A lone lysine stands out among the many nonpolar side chains of a patch of helices, strand and loops on EngB, a probable GTP-binding protein from unclassified Deltaproteobacteria. This patch is the target for a nanobody.

Target sequence: MKITSAEFITSVYPQGKYPAGNYPEVAFAGRSNVGKSSLINTLVNRKGLAKTSASPGKTQSINFYLINQVVYFVDLPGYGYAKVPHQVQRQWSPLIEEYCRTRKKLCGVIVILDARIPPTPLDRALIQWLADLSLPTFIVMTKVDKISKNKSAQARRRIAEALAISPEEICPFSAHTGAGKKELWQKIMHLPGVSHNSKRAEPH

Starting nanobody: QVQLVESGGGLVQAGGSLRLSCAASGFTYGRYRAYWYRQAPGKEREWVAAINYDSDYIEYADSVKGRFTISRDNAKNTVYLQMNSLKPEDTAVYYCYVYTIGEYWGQGTQVTVSA

This is the structural model for those sequences.
């Protein structure tokens, strides 16, 4: 995919207004520190456009980026903070729930997992919840450059088994090497609603 | 493992009707969205219709609006495309496509509309 532009549009806080642009939206979800910002930056050939989530306890936001003036990349708040006290623990931000339930322009969600560990209970709960909403969901396993090709294939099968999906439905990715970038762009552009044809012809 | 099997294609005269079916099985995440696509010879695959799981959101491509009706029977795990007032331009391979956790394509069924 040739990137002609990639720009930050806005951050949306609780009770905030989503951007008015009539673009399809693809959201990115994952545990804090899974490498979501690095993945987004790699996809759009930018350094530092998407920022790592703030420290635990800070007000969270949803960040919108307009890519090639045709699609919003929507960076959702990370979940599963290791340093959050148990009494304030949440499954994930209420911002994620409100966005995913109400945003009609949302075409799909990219869920990012670390190839080096099994999906956590929070990862599985989020994936099940997205499925209950009937949201198209694509699984990426990142940091595959940190393990051998054999271990990467084993991780792909392990994650697929844990999620009860086919290994072919998991995209291996590395922000460091760019592995998986072409394949992930193909999946994004083929998502119903993101297609190059007519926006009126695409599902909402 | 997920399987999508289309049926109901065939040869029909212009102005006629066909009903396509897509029998789906093997889902772990069974609240899938479903779509029909078609591909005419020498052309790119194009979207035709979409339906969500609860059938409360349905949309059509402009070229088929008013002639085609998408529906589903969740008890039978089957998605349908009722095609009325068929035109030679509707000649294509019709594909069932499902998105849930992952995406799945059927093998396609041929629809041929003669003048």
């Amino acid at each position: 995919m040739k990137i002609t532009s990639a720009e930050f549009i806005t951050s949306v806080y609780p009770q905030g207004k989503y951007p008015a642009g009539n673009y399809p939206e693809v959201a990115f979800a994952g545990r804090s520190n899974v490498g979501k910002s690095s993945l987004i930056n790699t996809l759009v050939n930018r350094k530092g456009l998407a920022k790592t989530s703030a420290s635990p306890g800070k007000t969270q936001s949803i960040n919108f980026y307009l890519i090639n003036q045709v699609v919003y990349f929507v960076d959702l708040p990370g979940y599963g903070y290791a340093k959050v006290p148990h009494q304030v623990q949440r499954q994930w931000s209420p911002l994620i729930e409100e966005y995913c339930r109400t945003r009609k322009k949302l075409c799909g969600v990219i869920v990012i997992l670390d190839a080096r560990i099994p999906p956590t209970p929070l990862d599985r709960a989020l994936i099940q919840w997205l499925a209950d909403l009937s949201l198209p969901t694509f699984i990426v396993m990142t940091k595959v450059d940190k393990i051998s090709k054999n271990k990467s294939a084993q991780a792909r099968r392990r994650i697929a088994e844990a999620l009860a999906i086919s290994p072919e439905e998991i995209c291996p990715f590395s922000a460091h090497t760019g592995a998986g970038k072409k394949e992930l762009w193909q999946k994004i552009m083929h998502l119903p609603g993101v297609s190059h044809n007519s926006k009126r012809a695409e599902p909402h | 493992q997920v399987q999508l099997v289309e049926s109901g294609g065939g040869l029909v005269q212009a102005g006629g009707s066909l009903r396509l079916s897509c029998a789906a099985s093997g889902f772990t995440y069974g609240r899938y969205r479903a779509y029909w696509y078609r591909q005419a010879p020498g052309k790119e695959r194009e979207w035709v219709a979409a339906i969500n799981y609860d059938s409360d959101y349905i949309e059509y491509a402009d070229s088929v609006k008013g002639r085609f009706t998408i529906s589903r029977d969740n008890a039978k795990n089957t998605v349908y495309l009722q095609m009325n007032s068929l035109k030679p331009e509707d000649t294509a391979v019709y594909y069932c496509y499902v998105y849930t956790i992952g995406e799945y394509w059927g093998q396609g069924t041929q629809v041929t509309v003669s003048a």

All structures here are computed, and the effect of each substitution is inferred from prediction rather than measured. Numbering runs sequentially along each chain, without an antibody scheme. Each step alters the template, meaning the best nanobody so far.

Problem: Is R31F, in CDR1, predicted to be deleterious to binding?

Solution: Yes, severely. The template's Arg31 rests against the target's Asp132 and hydrogen-bonds to its backbone, while its own backbone bonds to the target's Ser134. The variant has no reliable pose. Phenylalanine's inability to donate a side-chain hydrogen bond may be the cause.

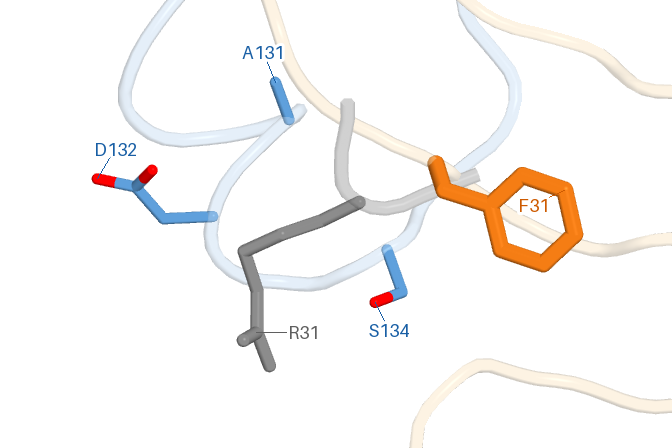
R31F beside the target's Asp132 and Ser134, with the old side chain gray, the new one orange and target residues blue. Only one of the repeated predictions is pictured each time, with dashes for its possible hydrogen bonds; the text follows the consensus of the predictions, so the two can differ.

Problem: With R31Q, is predicted binding tightened or loosened?

Solution: Loosened, by the look of it. Gln31 keeps the packing on the target's Asp132 and the backbone bond to Ser134, but loses the hydrogen bond to Asp132. The nanobody's Ile101 also leaves the target's Ala131. Polarity alone seems insufficient, and arginine's reach or charge may matter.

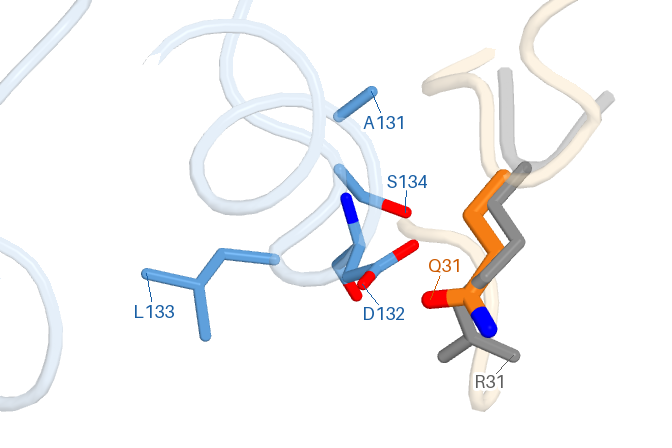
R31Q with the target's Ala131, Asp132 and Ser134.

Problem: Should I prioritize Y29H, in CDR1, when choosing which binders to make?

Solution: No, predicted binding falls steeply. The template's Tyr29 lies against the target's Gln128, Ala131, Leu163 and Ile165 and hydrogen-bonds to the Leu163 backbone. With histidine, no dependable complex emerges. The smaller, more polar ring probably cannot both cover this surface and reach that backbone.

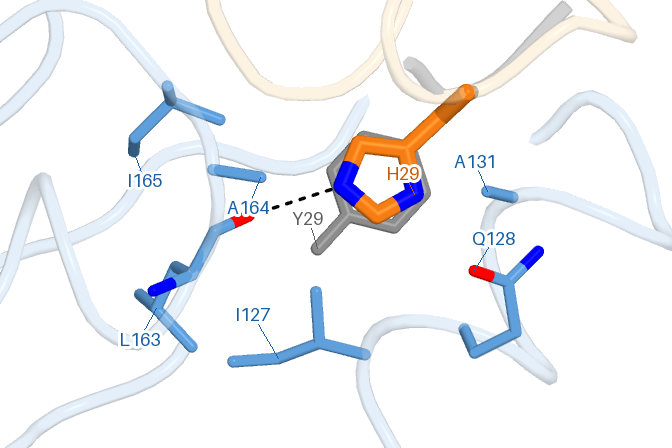
Y29H among the target's Gln128, Ala131, Leu163 and Ile165.

Problem: Should I expect E59T in CDR2 with Y99F in CDR3 to leave binding intact, or change it?

Solution: Change it, for the better, in the prediction, so this variant becomes the template. Position 59 has no steady target contact either way. Phe99 keeps tyrosine's contacts with the target's Pro136, Leu191 and Pro192 and trades Thr137 for Phe138. Shedding a hydroxyl plausibly suits these nonpolar neighbors, though the two substitutions are not tested apart.

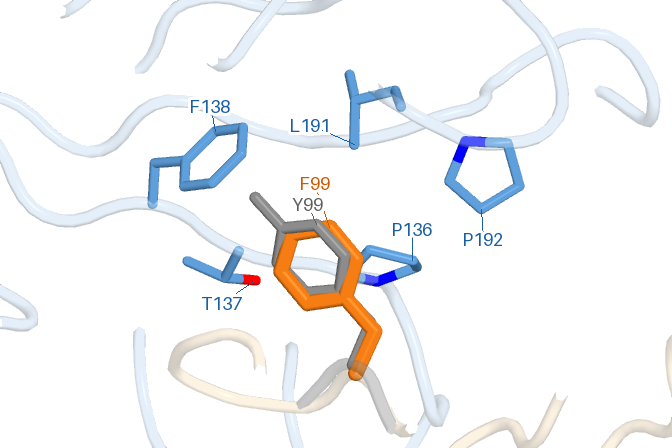
Y99F with the target's Pro136, Thr137, Phe138, Leu191 and Pro192.

Problem: Is Y29D with G102L, in CDR3, predicted to be deleterious?

Solution: Yes, highly, and the pose becomes uncertain. Asp29 replaces a well-packed ring with a short, charged group. The template's Gly102 makes a backbone-to-backbone hydrogen bond with Thr137 in the target's strand, where leucine may be too bulky. Either change could be responsible.

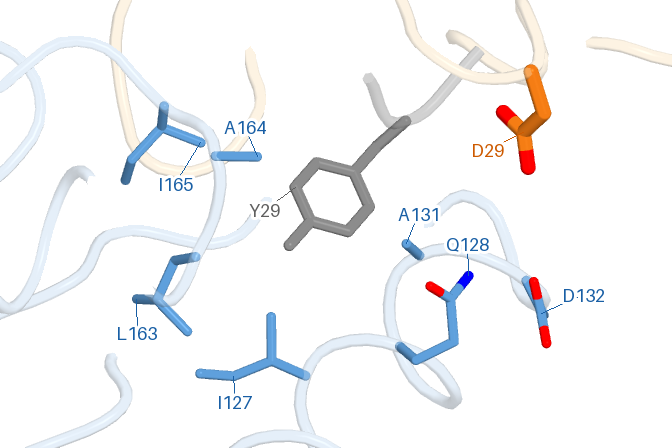
Y29D laid onto the earlier design's pose, near the target's Ala131, Leu163 and Ile165.

Problem: With Y35L in CDR1 and I101V in CDR3, is predicted binding tightened or loosened?

Solution: Loosened, it appears. Leu35 still touches the target's Pro192, as tyrosine does. Val101 keeps the target's Ile127, Ile139 and Ile165 but gives up Ala131 and Thr137. New contacts from the nanobody's Trp47, Ala50 and Tyr57 to the target's C-terminal tail do not compensate. Both side chains shrink, and neither can be singled out.

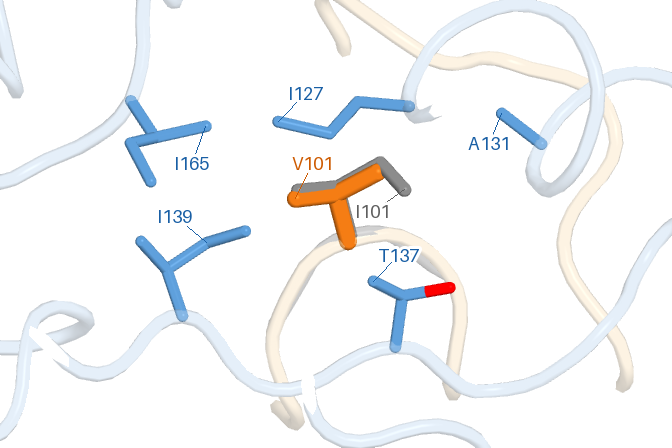
I101V with the target's Ile127, Ala131, Thr137, Ile139 and Ile165.

Problem: Should I prioritize R33K and Y35K in CDR1, together with Y97F in CDR3?

Solution: No, computed binding drops sharply, with no trustworthy pose. The template's Arg33 hydrogen-bonds to the backbone of the target's Ser134 and lies against Pro136, while its Tyr35 and Tyr97 both meet the target's Pro192. Aromatic rings suit proline, so lysine at 35 is a plausible liability, but all three substitutions remain suspects.

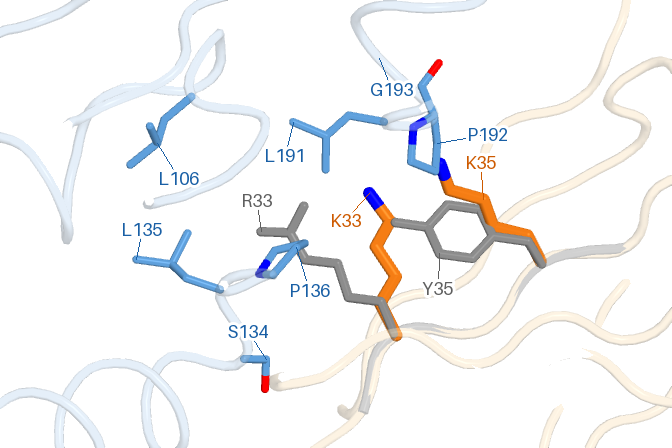
R33K and Y35K laid onto the earlier design's pose, near the target's Ser134, Pro136 and Pro192.

Problem: Should I expect T28F in CDR1, with T59E and I101V, to leave binding intact, or change it?

Solution: The prediction is a change for the better, and all three enter the template. Phe28 gives up threonine's hydrogen bond to the backbone of the target's Ala164 but still packs on that residue. The restored Glu59 only grazes the target's Arg200, and Val101 again holds the three target isoleucines. Valine is evidently compatible with an improvement, although the contacts do not reveal its source.

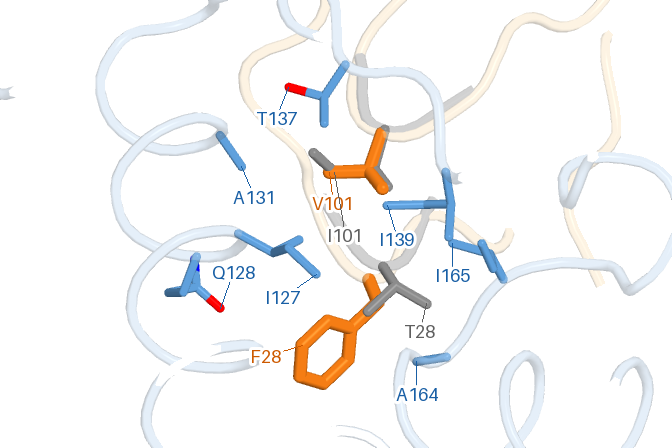
I101V and T28F with the target's Ile127, Ile139, Ala164 and Ile165.

Problem: Is the CDR1 combination F28N, Y29F and Y35W predicted to be deleterious?

Solution: Yes, strongly, and no credible pose remains. Asn28 removes the ring beside the target's Ala164, and Trp35 brings more bulk to the position facing Pro192. Phe29 lacks the hydroxyl that presumably bonds to the target's Leu163 backbone. Their effects cannot be separated.

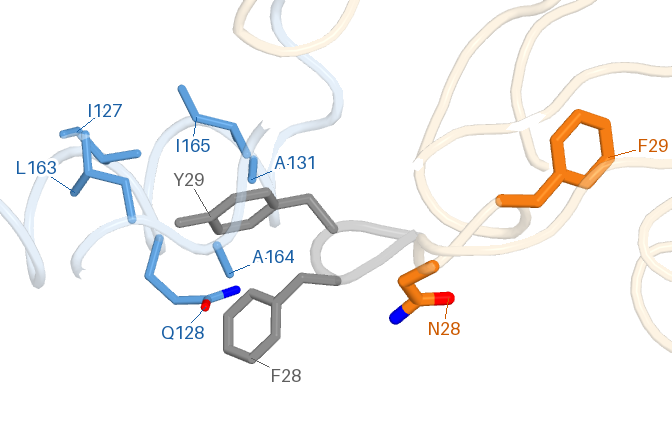
Y29F and F28N laid onto the earlier design's pose, near the target's Leu163, Ala164 and Ile165.

Problem: With Y29L, A50N in CDR2 and E103R in CDR3, is predicted binding tightened or loosened?

Solution: Greatly loosened, with no settled pose. The template's Glu103 forms a salt bridge with the target's Lys187, packs on Phe138 and bonds through its backbone to Glu169. Arginine would set positive charge against that lysine. Leu29 also sacrifices ring and hydroxyl, so there are two likely causes, while the replaced Ala50 has no steady target contact.

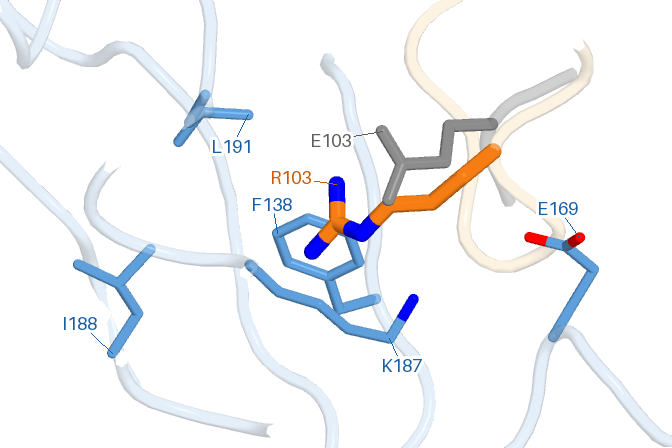
E103R laid onto the earlier design's pose, near the target's Phe138, Glu169 and Lys187.

Problem: Should I prioritize Y29N with D56I, in CDR2?

Solution: No, modelled binding is much weaker. Asn29 merely brushes the target's Gln128, Ala131 and Asp132, losing tyrosine's hold on Ile127, Leu163 and Ile165. The nanobody's Phe28, Arg31 and Phe99 each lose a contact too, although Arg33 and Glu59 each gain one. Position 56 has no steady contact before or after, which points toward the missing tyrosine.

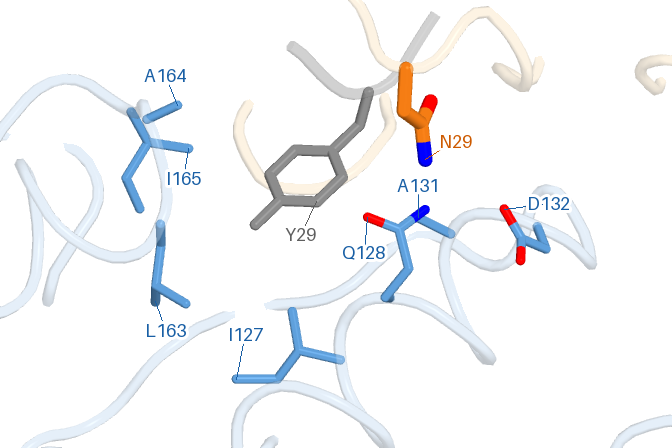
Y29N with the target's Gln128, Ala131, Asp132 and Leu163.

Problem: Should I expect Y29F, Y35N and D56N to leave binding intact, or change it?

Solution: Expect a change much for the worse, with the pose unresolved. Asn35 removes a ring from the target's Pro192, and Phe29 again lacks the hydroxyl, while Asp56 has no steady contact to lose. Both Phe29 variants also alter position 35, so the hydroxyl's own worth stays uncertain.

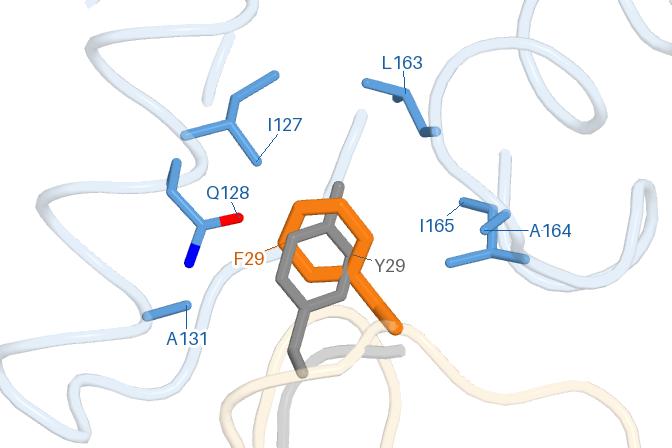
Y29F with the target's Ile127, Ala131, Leu163 and Ile165.

Problem: Is R33Y with N52D, in CDR2, predicted to be deleterious?

Solution: Yes, markedly. Tyr33 leans on the target's Ser134, but arginine's hydrogen bond to that backbone and its packing on Pro136 are gone. The nanobody's Phe27 displaces Phe28 at the target's Ala164. Position 52 makes no steady contact in either form, so the lost arginine is the likelier cause.

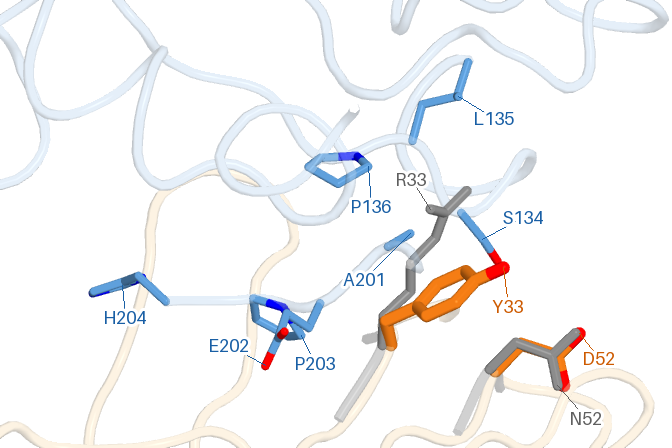
R33Y and N52D with the target's Ser134, Pro136 and residues Ala201 to His204.

Problem: With F99Y, V101I and E103R, all in CDR3, is predicted binding tightened or loosened?

Solution: Loosened a great deal, and the pose is undetermined. Tyr99 and Ile101 both occur in the starting design, which does dock. Suspicion therefore falls mainly on Arg103, which cannot form a salt bridge with the target's Lys187, though the reversions may contribute.

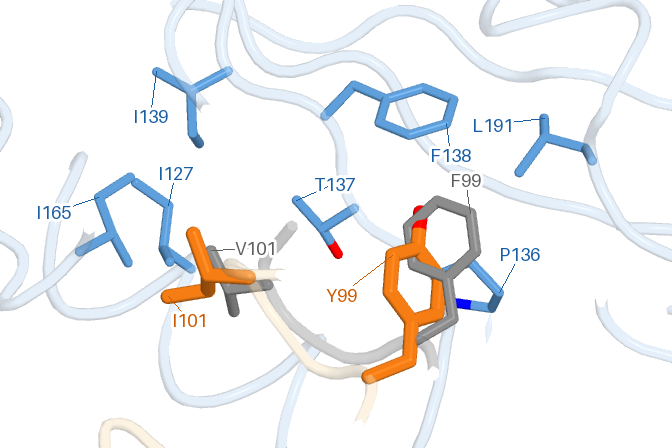
V101I and F99Y with the target's Ile127, Pro136, Phe138 and Ile139.

Problem: Should I prioritize F99M?

Solution: Yes, predicted binding rises, and Met99 joins the template. It touches the same target residues as phenylalanine: Pro136, Phe138, Leu191 and Pro192. The contacts alone do not explain the gain, but a flexible nonpolar chain may fit among them more snugly than a rigid ring.

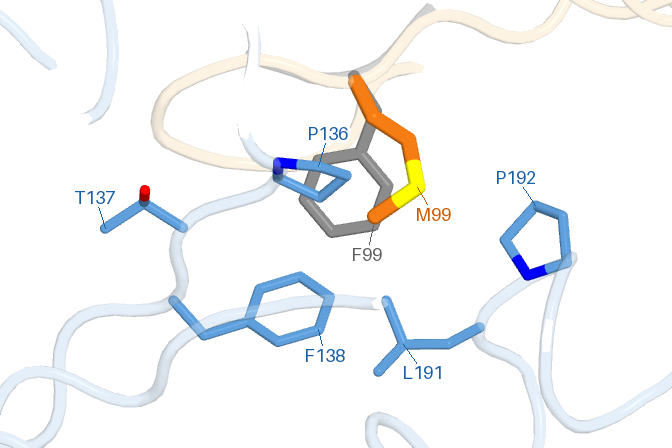
F99M with the target's Pro136, Phe138, Leu191 and Pro192.

Problem: Should I expect Y29D with E103R to leave binding intact, or change it?

Solution: The prediction is far worse, with no convincing complex. Asp29 brings charge to the largely nonpolar surface around the target's Leu163, and Arg103 reverses the charge facing Lys187. Either could plausibly unseat the nanobody.

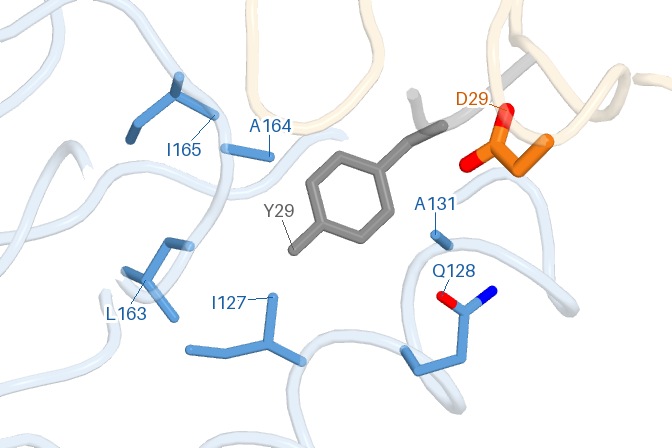
Y29D with the target's Ile127, Ala131, Leu163 and Ile165.

Problem: Is F28I predicted to be deleterious?

Solution: Yes. Phe28 packs on the target's Ala164, whereas Ile28 finds no steady contact and the nanobody's Phe27 takes over. Its Gln1 and Arg31 gain hydrogen bonds to the target's Ser166 and Ala131, respectively, but its framework Trp47 leaves the target's His196. Shape seems to count here, since isoleucine is also nonpolar.

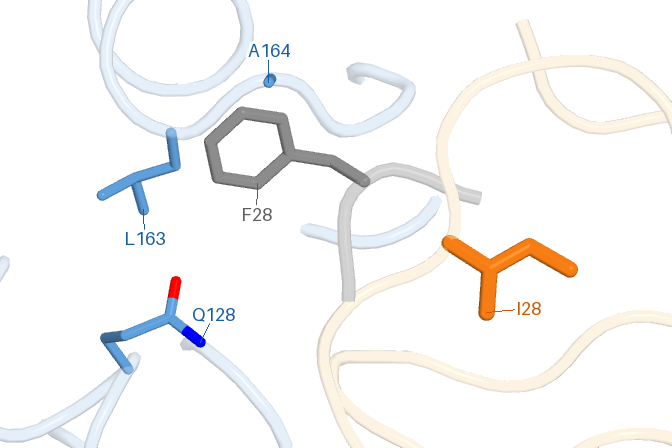
F28I with the target's Gln128, Leu163 and Ala164.

Problem: With G102D, is predicted binding tightened or loosened?

Solution: Much loosened, by the look of it. Asp102 gains a salt bridge to the target's Lys187 and touches Glu169, but loses glycine's backbone bond to Thr137. The pose shifts, drawing the nanobody's Val101 off the target's Ile127 and Ile139, and its Met99 off Pro192. A side chain here probably disrupts the strand pairing, a cost the new contacts do not repay.

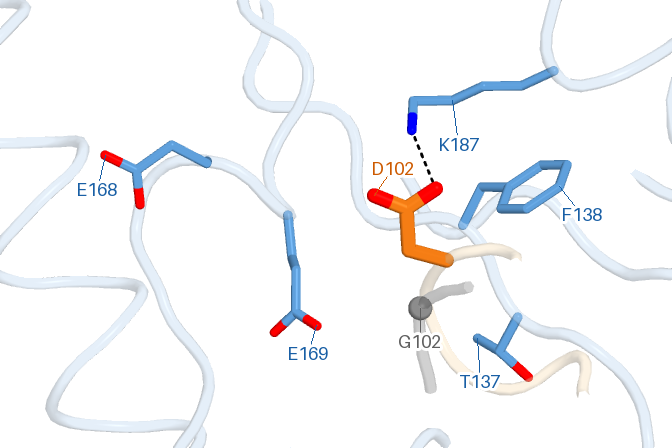
G102D with the target's Thr137, Glu169 and Lys187.

The best design overall is the template made by F99M. It differs from the start by T28F, Y99M and I101V, and its predicted binding is far better, with a confidently modelled interface.

Final nanobody: QVQLVESGGGLVQAGGSLRLSCAASGFFYGRYRAYWYRQAPGKEREWVAAINYDSDYIEYADSVKGRFTISRDNAKNTVYLQMNSLKPEDTAVYYCYVMTVGEYWGQGTQVTVSA

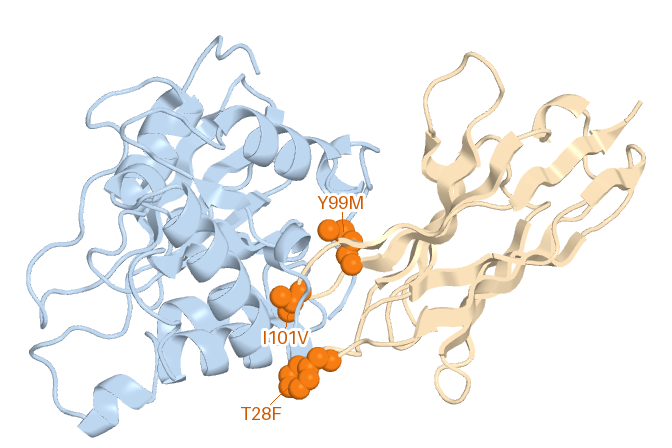
The final complex, with the target pale blue, the nanobody pale orange and side chains that differ from the start as orange spheres.

In CDR1, the predictions favor tyrosine at 29, covering the target's surface around Leu163 and bonding to its backbone. They favor arginines at 31 and 33 for the backbone of the target's Asp132 and Ser134, and phenylalanine over isoleucine at 28. Tyrosines at 35 and 97 suit the target's Pro192, though neither is tested alone.

In CDR3, they favor flexible, nonpolar methionine at 99 and accept valine at 101 among the target's isoleucines. Thr100 and Gly102 pair their backbones with the target's Thr137, and Glu103 complements its Lys187. The predictions argue against replacing Tyr29 or either arginine, adding a side chain at 102, or placing positive charge at 103, although that reversal always comes with other substitutions.